The target is a bacterial EthD domain-containing protein.

Target sequence: MVKAIYLIRRKSDLSTEDFHRYWRDVHGAIAARIPGLRRYVQCHAVTANGDQSEYDGAAEAWFDDMEAVRRAVASPEYAAARADEARFIDLDRTTLIFTEEVPILA

Starting nanobody, numbered sequentially along the chain: QVQLVESGGGLVRPGGSLRLSCAASGSTSGLSVMGWYRQAPGKQRELVARINSGGGTKYADSVKGRFTISRDNAKNAVYLQMNSLKPEDTAVYYCNAGLSSNGALSYWGQGTQVTVSS

Here is the predicted structure of the unmutated complex.
Amino acid sequence: MVKAIYLIRRKSDLSTEDFHRYWRDVHGAIAARIPGLRRYVQCHAVTANGDQSEYDGAAEAWFDDMEAVRRAVASPEYAAARADEARFIDLDRTTLIFTEEVPILA
Amino acid sequence: QVQLVESGGGLVRPGGSLRLSCAASGSTSGLSVMGWYRQAPGKQRELVARINSGGGTKYADSVKGRFTISRDNAKNAVYLQMNSLKPEDTAVYYCNAGLSSNGALSYWGQGTQVTVSS
């Protein structure tokens, strides 16, 4: 099982509210169509005591393995999701990693 | 898989111009960031220019004003117009493309030689 973690920031011309609403209500349905996606979770950043995170959120996506990731990346559904990102994500400030989860407290 | 093939390199005199092309083939859907890196003998590979799928660009300070990156999303191609070439621009130029600006799941071309000499 491979987990993609995709850290994102909103475009500078979007409010925090508009970014989170678009991500949840519009982009979420587009990204959910990606083939081989076993689980998809949007982690929307929260503000504590007025503190602002550098990132506005993280997308978490699970695939069977890196071969499943490569097939997903080649799909038209993935292309549609990537094209939609230009509407709300600062594409120069993203971080994407592929991970294997190691449960410590199961 | 994605394959990247560079072309347009060669020998040019100082002050001259070259246009590099990089054609992406294979499973090219979802390539978010495309760009050019260069490596001179004995030096580390360095970013020259990159362009994201939304058209945002970034250039190395040493090439700003002289080089222009452009992208044709329909052809999955990226171009580097190199003007006012200097001997210091001599290097192997590599096309790069990937899923994220941090370089995740990225692909490299084999490189094309650019030589700027009298």

Every structure and binding outcome here comes from prediction, not measurement.

## Two loops together

The binder's Ser29 grazes the target around Val73, Gly30 hydrogen-bonds through its backbone to target Arg82, and Ser100 bonds to target Thr94 and lies against Leu96. Does Ser29Val/Gly30Tyr/Ser100Asp reduce affinity?

Yes, predicted affinity decreases. No reliable pose emerges, and the three mutations cannot be judged separately.

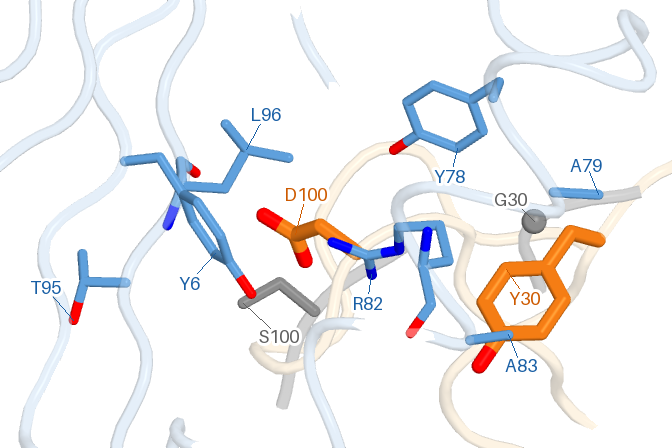
Ser100Asp and Gly30Tyr overlaid on the parent pose near target Arg82 and Leu96, with old side chains gray, new ones orange and target residues blue. Throughout, dashed lines are the polar contacts of just the one model drawn; the text goes by what most predictions agree on, which may be fewer bonds.

## A methyl at 30

Is Gly30Ala, at the CDR1 residue bonded to target Arg82, a gain-of-affinity mutation?

No, predicted affinity is about unchanged. Alanine meets the target's helical Val73 and Tyr78 but loses the hydrogen bond, perhaps an even trade.

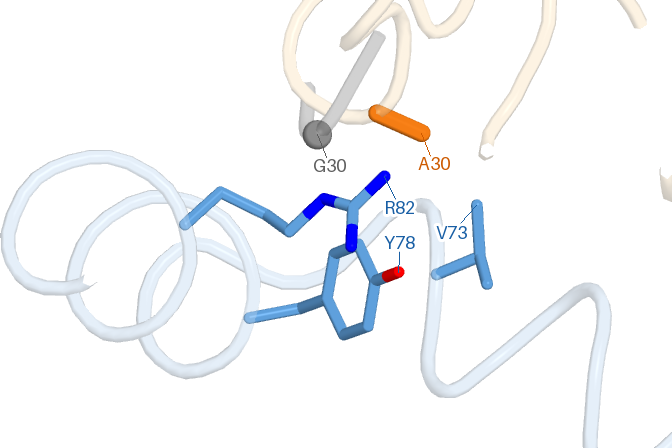
Gly30Ala with target Val73, Tyr78 and Arg82.

## Tryptophan at 30

Alongside Ser29 and Gly30 at the target's helices, the binder's Asn102 lies against target Thr95 and Leu96, bonding to the latter's backbone. Is it true that Ser29Ala/Gly30Trp/Asn102Ser would boost affinity?

No, computed affinity stays level. Trp30 rests on target Val73 and Tyr78, Ala29 makes no lasting contact, and Ser102 only brushes target Leu96. New CDR3 contacts with target Phe98 and Met66 may offset losses, including the binder's Asn52 contacts.

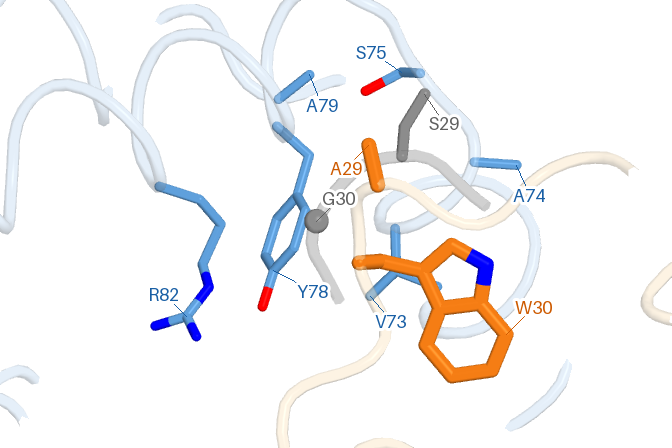
Gly30Trp and Ser29Ala with target Val73, Tyr78 and Arg82.

## Along CDR1

The binder's Thr28 and Val33 have no stable contacts, while Gly30 bonds to target Arg82. Does Thr28Ile/Gly30Tyr/Val33Phe leave binding increased, decreased or unchanged?

Essentially unchanged, in the prediction. Tyr30 covers target Val73, Tyr78 and Ala79, while Ile28 and Phe33 stay unengaged. Since tyrosine fits here, Val29 or Asp100 becomes the likelier problem in the first design.

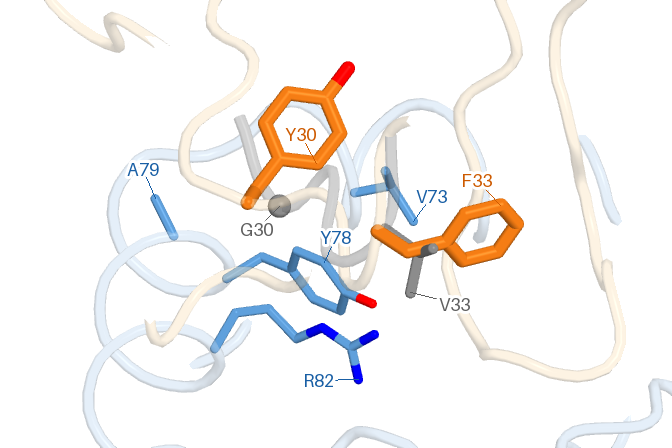
Gly30Tyr and Val33Phe with target Val73, Tyr78 and Ala79.

## Tryptophan at 105

The binder's Leu105, in CDR3, lightly touches target Met66, Val69, Arg70, Val73 and Phe98. What's the verdict on Leu105Trp?

Unfavourable, with weaker predicted binding and no dependable pose. This largely hydrophobic patch may lack room for an indole ring.

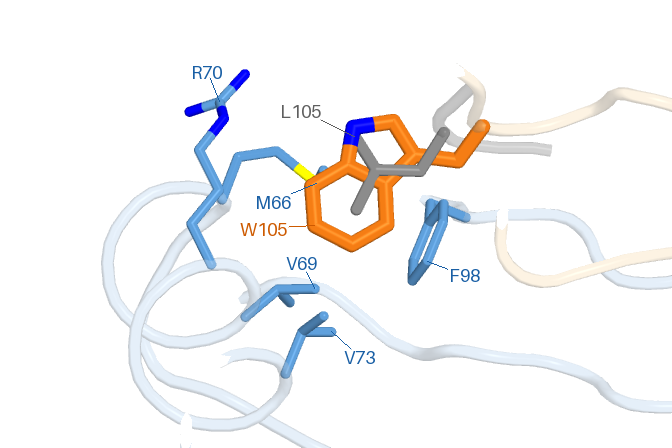
Leu105Trp overlaid on the parent pose near target Met66, Arg70 and Phe98.

## Leucine at 104

The binder's Ala104 sits against Leu96 on the target's strand. Would you keep Ala104Leu or drop it?

Drop it, as predicted binding suffers. The complex becomes uncertain, possibly because a methyl group already fills the available space.

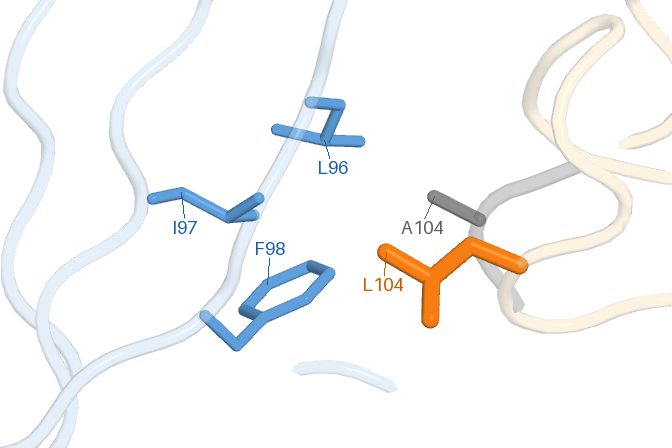
Ala104Leu with target Leu96, Ile97 and Phe98.

## A charge at 32

The binder's Ser32 hydrogen-bonds to target Arg82. Does Ser32Lys reduce affinity?

No, modelled affinity seems steady. The pose shifts, with lysine bonding to target Thr94 and the binder's Ser29 picking up Arg82, while its Ser27 and Asn52 lose contacts. The rearrangement seems to exchange interactions without net benefit.

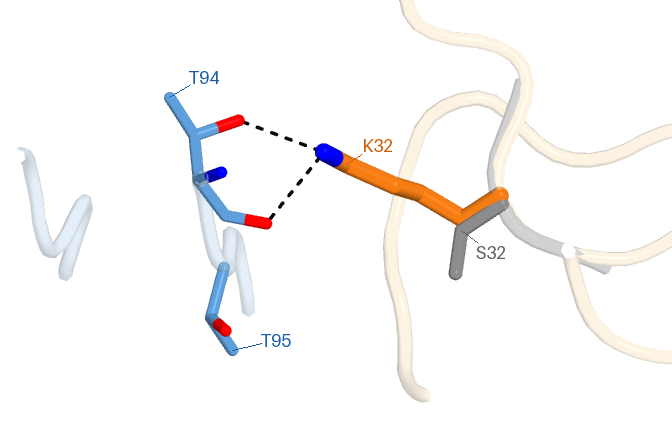
Ser32Lys near target Thr94 and Thr95, with the old binder overlaid on the new pose.

## Methionine at 102

The binder's Asn102 lies along the target's strand, bonded to the Leu96 backbone. Is Asn102Met a gain-of-affinity mutation?

No, it lowers predicted affinity and leaves the pose unresolved. Methionine cannot replace the amide's hydrogen bond, but a design with serine here held level without it, so length or greasiness may also matter.

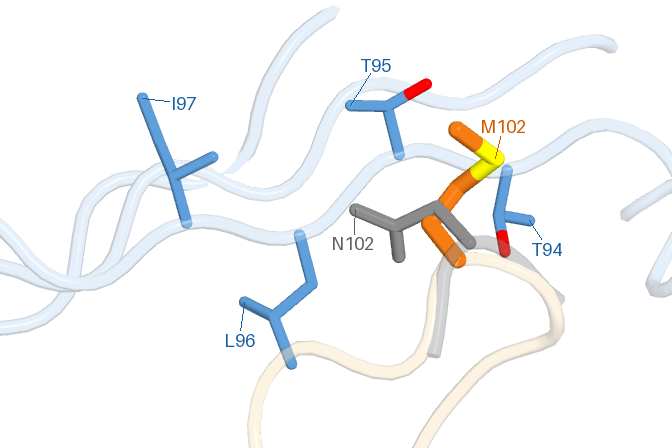
Asn102Met with target Thr95, Leu96 and Ile97.

## CDR2 and the CDR3 tip

The binder's Gly54 skims target Leu91, Ser101 bonds to the backbone of target Asp92 and Thr94, and Asn102 to that of Leu96. Is it true that Gly54Ser/Ser101Ala/Asn102Asp would boost affinity?

No, predicted affinity goes down, without a trustworthy pose. Aspartate cannot donate a hydrogen bond as asparagine does, though either other mutation could be responsible.

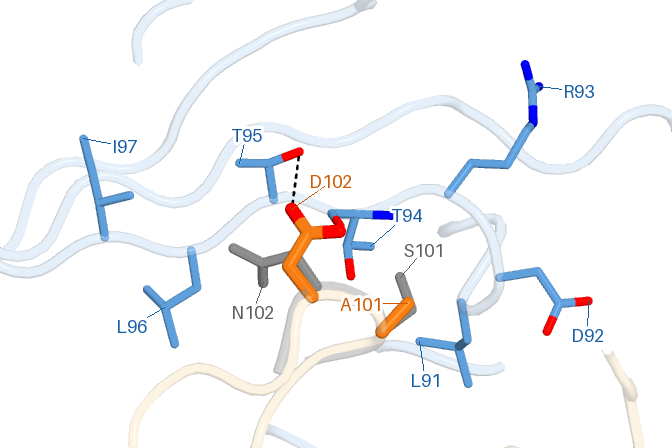
Ser101Ala and Asn102Asp with target Asp92, Thr94 and Leu96.

## Proline at 101

The binder's Ser101 touches Asp92 in the target's loop and bonds to the backbone there and at Thr94. Does Ser101Pro leave binding increased, decreased or unchanged?

Increased, according to the prediction. Proline gives up both hydrogen bonds and nestles against target Asp92 and Thr94. Its ring may hold CDR3 in a suitable turn. Ser101Pro joins the parent sequence.

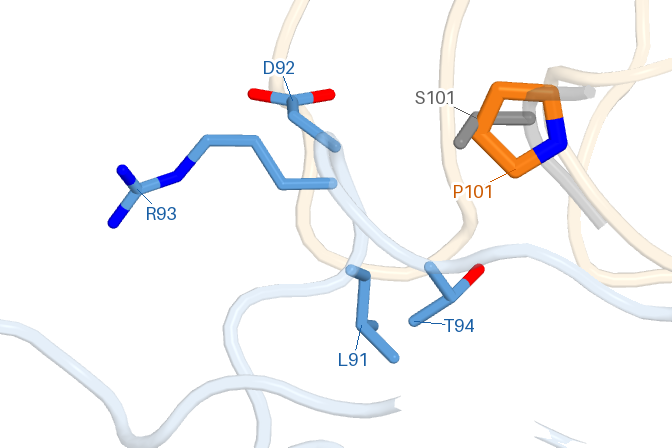
Ser101Pro with target Asp92 and Thr94.

## Positions 28 to 30

The binder's Thr28 has no regular partner, Ser29 brushes target Ala79 and Arg82, and Gly30 bonds to that arginine. What's the verdict on Thr28Ile/Ser29Ala/Gly30Ala?

Neutral, with predicted binding about unchanged. Only Ala30 engages, touching target Tyr78 in place of the hydrogen bond, which again looks like an even exchange.

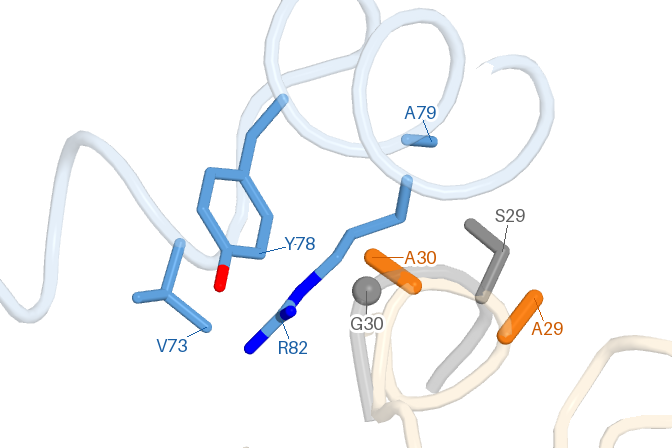
Gly30Ala and Ser29Ala with target Tyr78, Ala79 and Arg82.

## Positions 28, 31 and 32

Neither Thr28 nor Leu31 of the binder holds a steady contact, while Ser32 bonds to target Arg82. Would you keep Thr28Ile/Leu31Phe/Ser32Asn or drop it?

Keep it, because predicted binding improves greatly. Phe31 reaches target Val73, and Asn32 fits against target Arg82 and Leu91, bonding to the Leu91 backbone. The binder's Ser53 also meets Arg82, though Ser27 leaves target Ala74.

Ile28 remains unengaged and appeared in two neutral designs, so the other two mutations probably matter more, although neither is tested alone. All three enter the parent sequence.

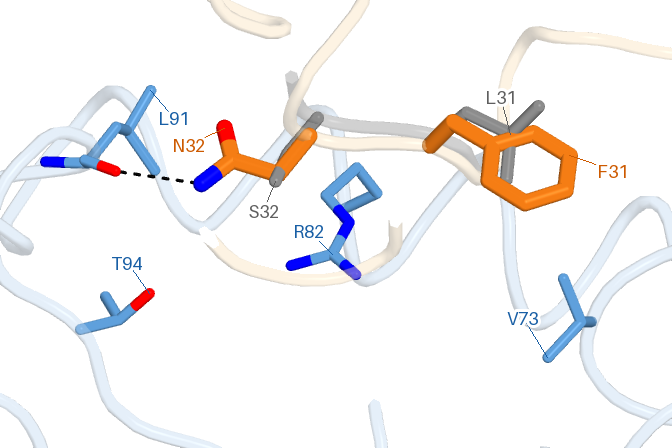
Ser32Asn and Leu31Phe with target Val73, Arg82 and Leu91.

## Tryptophan at 32

The binder's Asn32 now touches target Arg82 and bonds to the Leu91 backbone. Does Asn32Trp reduce affinity?

Yes, predicted affinity falls sharply, and no credible pose is found. A rigid indole is probably too broad for the space between the target's helix and loop.

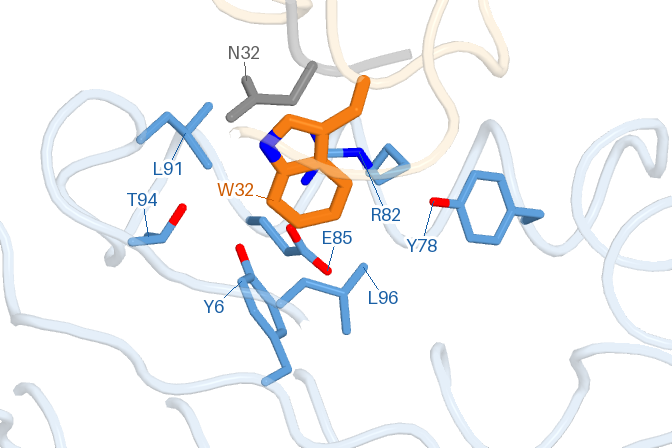
Asn32Trp with target Tyr78, Arg82 and Leu91.

## Leucine at 54

The binder's Gly54, in CDR2, just reaches target Ala86 and Leu91. Is Gly54Leu a gain-of-affinity mutation?

No, it greatly reduces computed affinity. Leucine settles against both residues, but the binder's Asn32 and Ser53 lose their packing with target Arg82, and Asn52 with Leu91. The side chain may prop its neighbours away, or the loop may need glycine's flexibility.

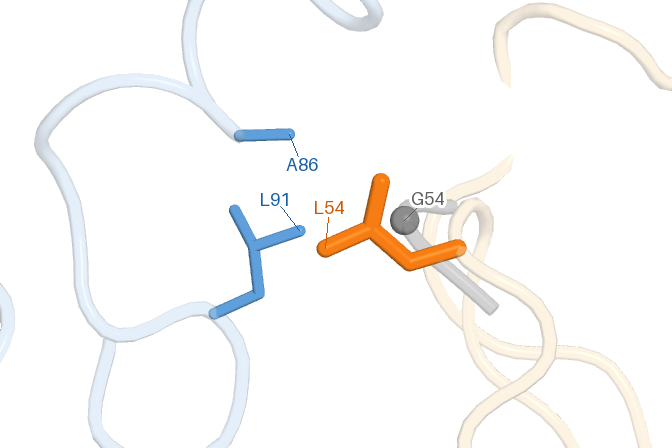
Gly54Leu with target Ala86 and Leu91.

## Positions 32, 99 and 101

The binder's Asn32 spans target Arg82 and Leu91, and Pro101 touches target Asp92. Its Leu99 contacts target Val73, Leu96 and Phe98, with a backbone bond to Arg82. Is it true that Asn32Ser/Leu99Tyr/Pro101Val would boost affinity?

No, predicted affinity drops steeply. Ser32 loses target Leu91, and Tyr99 exchanges target Leu96 and Phe98 for Tyr78. Val101 gains backbone bonds to target Thr94, but Ser100 loses its bonds there and Phe31 leaves target Val73. These scattered losses may add up, with no single mutation clearly to blame.

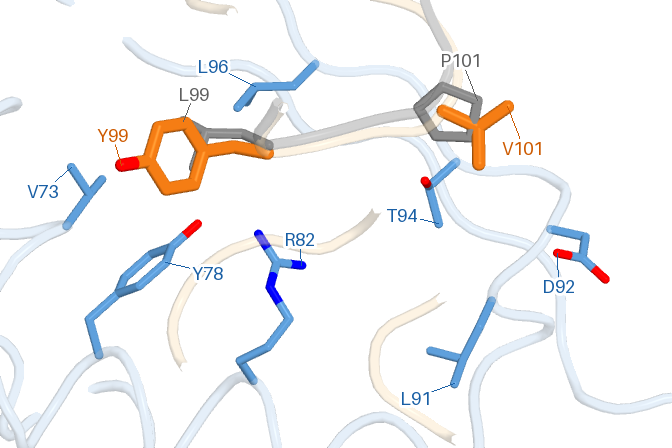
Leu99Tyr and Pro101Val with target Val73, Tyr78, Asp92 and Thr94.

## Hydrophobes at 30, 32 and 100

The binder's Gly30, Asn32 and Ser100 hydrogen-bond to target Arg82, Leu91 and Thr94 respectively. Does Gly30Trp/Asn32Ile/Ser100Leu leave binding increased, decreased or unchanged?

Heavily decreased in the prediction, with no secure pose. Trp30 was tolerated in an earlier design, so suspicion falls on losing the two polar side chains.

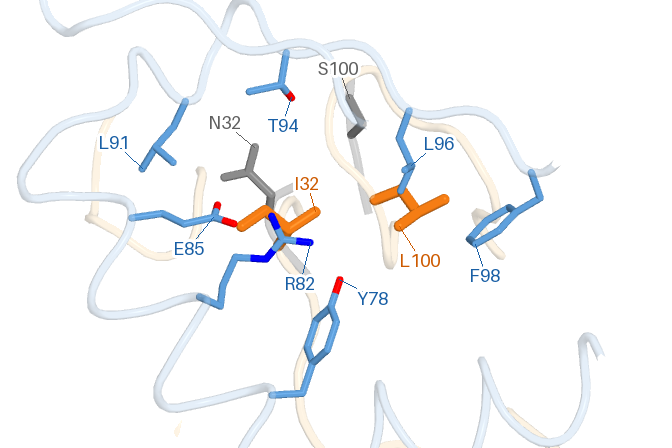
Ser100Leu and Asn32Ile overlaid on the parent pose near target Arg82, Leu91 and Thr94.

## Phenylalanine at 32

The binder's Asn32 lies against target Arg82 and Leu91, bonding to the latter's backbone. What's the verdict on Asn32Phe?

Unfavourable, with much weaker predicted binding and no convincing pose. Phenylalanine removes the hydrogen bond and, like tryptophan, may be too rigid and wide for a site that accepted flexible lysine in an earlier parent sequence.

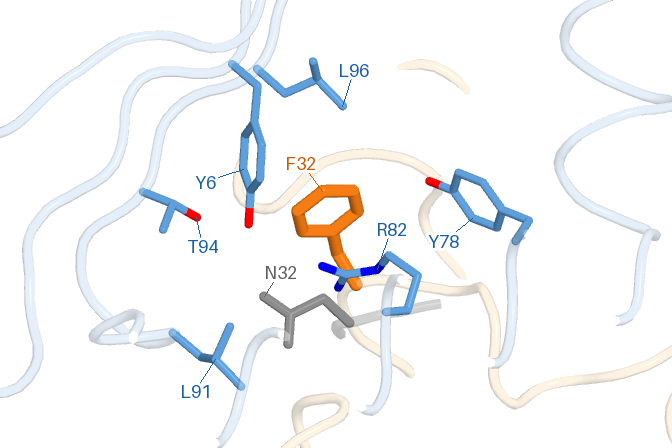
Asn32Phe with target Tyr78, Arg82 and Leu91.

## Positions 54, 99 and 101

The binder's Gly54 skims target Ala86 and Leu91, Leu99 bridges target Val73, Leu96 and Phe98, and Pro101 meets target Asp92. Would you keep Gly54Ala/Leu99Phe/Pro101Gln or drop it?

Drop it, since predicted binding suffers badly. With the pose uncertain, contacts cannot distinguish crowding at 54 or 99 from the loss of proline's rigidity.

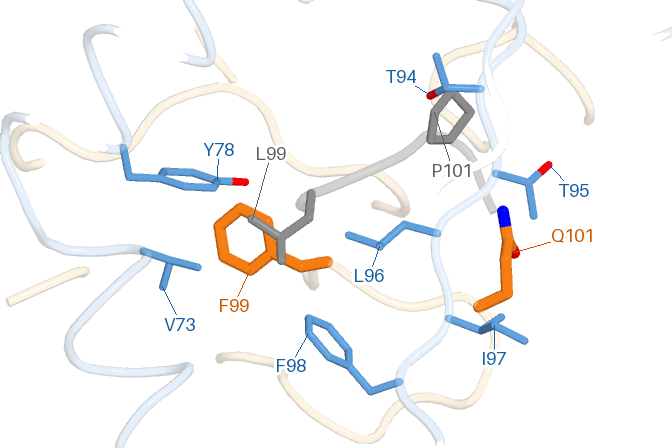
Leu99Phe and Pro101Gln with target Val73, Thr94 and Leu96.

## What the target wants

The best design carries Thr28Ile/Leu31Phe/Ser32Asn/Ser101Pro and is predicted to bind far better than the starting nanobody.

Its sequence: QVQLVESGGGLVRPGGSLRLSCAASGSISGFNVMGWYRQAPGKQRELVARINSGGGTKYADSVKGRFTISRDNAKNAVYLQMNSLKPEDTAVYYCNAGLSPNGALSYWGQGTQVTVSS

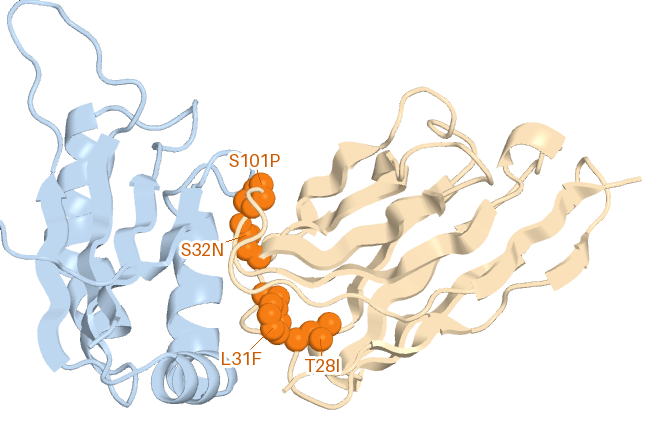
The whole final complex, with the target pale blue, the binder pale orange and side chains that differ from the start as orange spheres.

The predictions favor hydrophobic contact across the target's Val73, Leu96 and Phe98, supplied by the binder's Phe31, Leu99 and small Ala104. Around this they favor compact polar side chains: Asn32 for the target's Leu91 backbone, Asn52 for Asp92, Ser100 for Thr94 and Asn102 for the Leu96 backbone. Target Arg82 bonds to the binder's backbone at 30 and 99, while proline at 101 suits the target's loop at Asp92. Support for Asn52 comes from modelled contacts alone, and Phe31, Leu99 and Ser100 are never varied singly.

Binder positions 28 to 30 tolerate several mutations without predicted gain. The predictions argue against aromatic rings at 32, leucine in place of Gly54 or Ala104, methionine at 102 and tryptophan at 105. They favor close fit and well-placed hydrogen bonds over added hydrophobic bulk.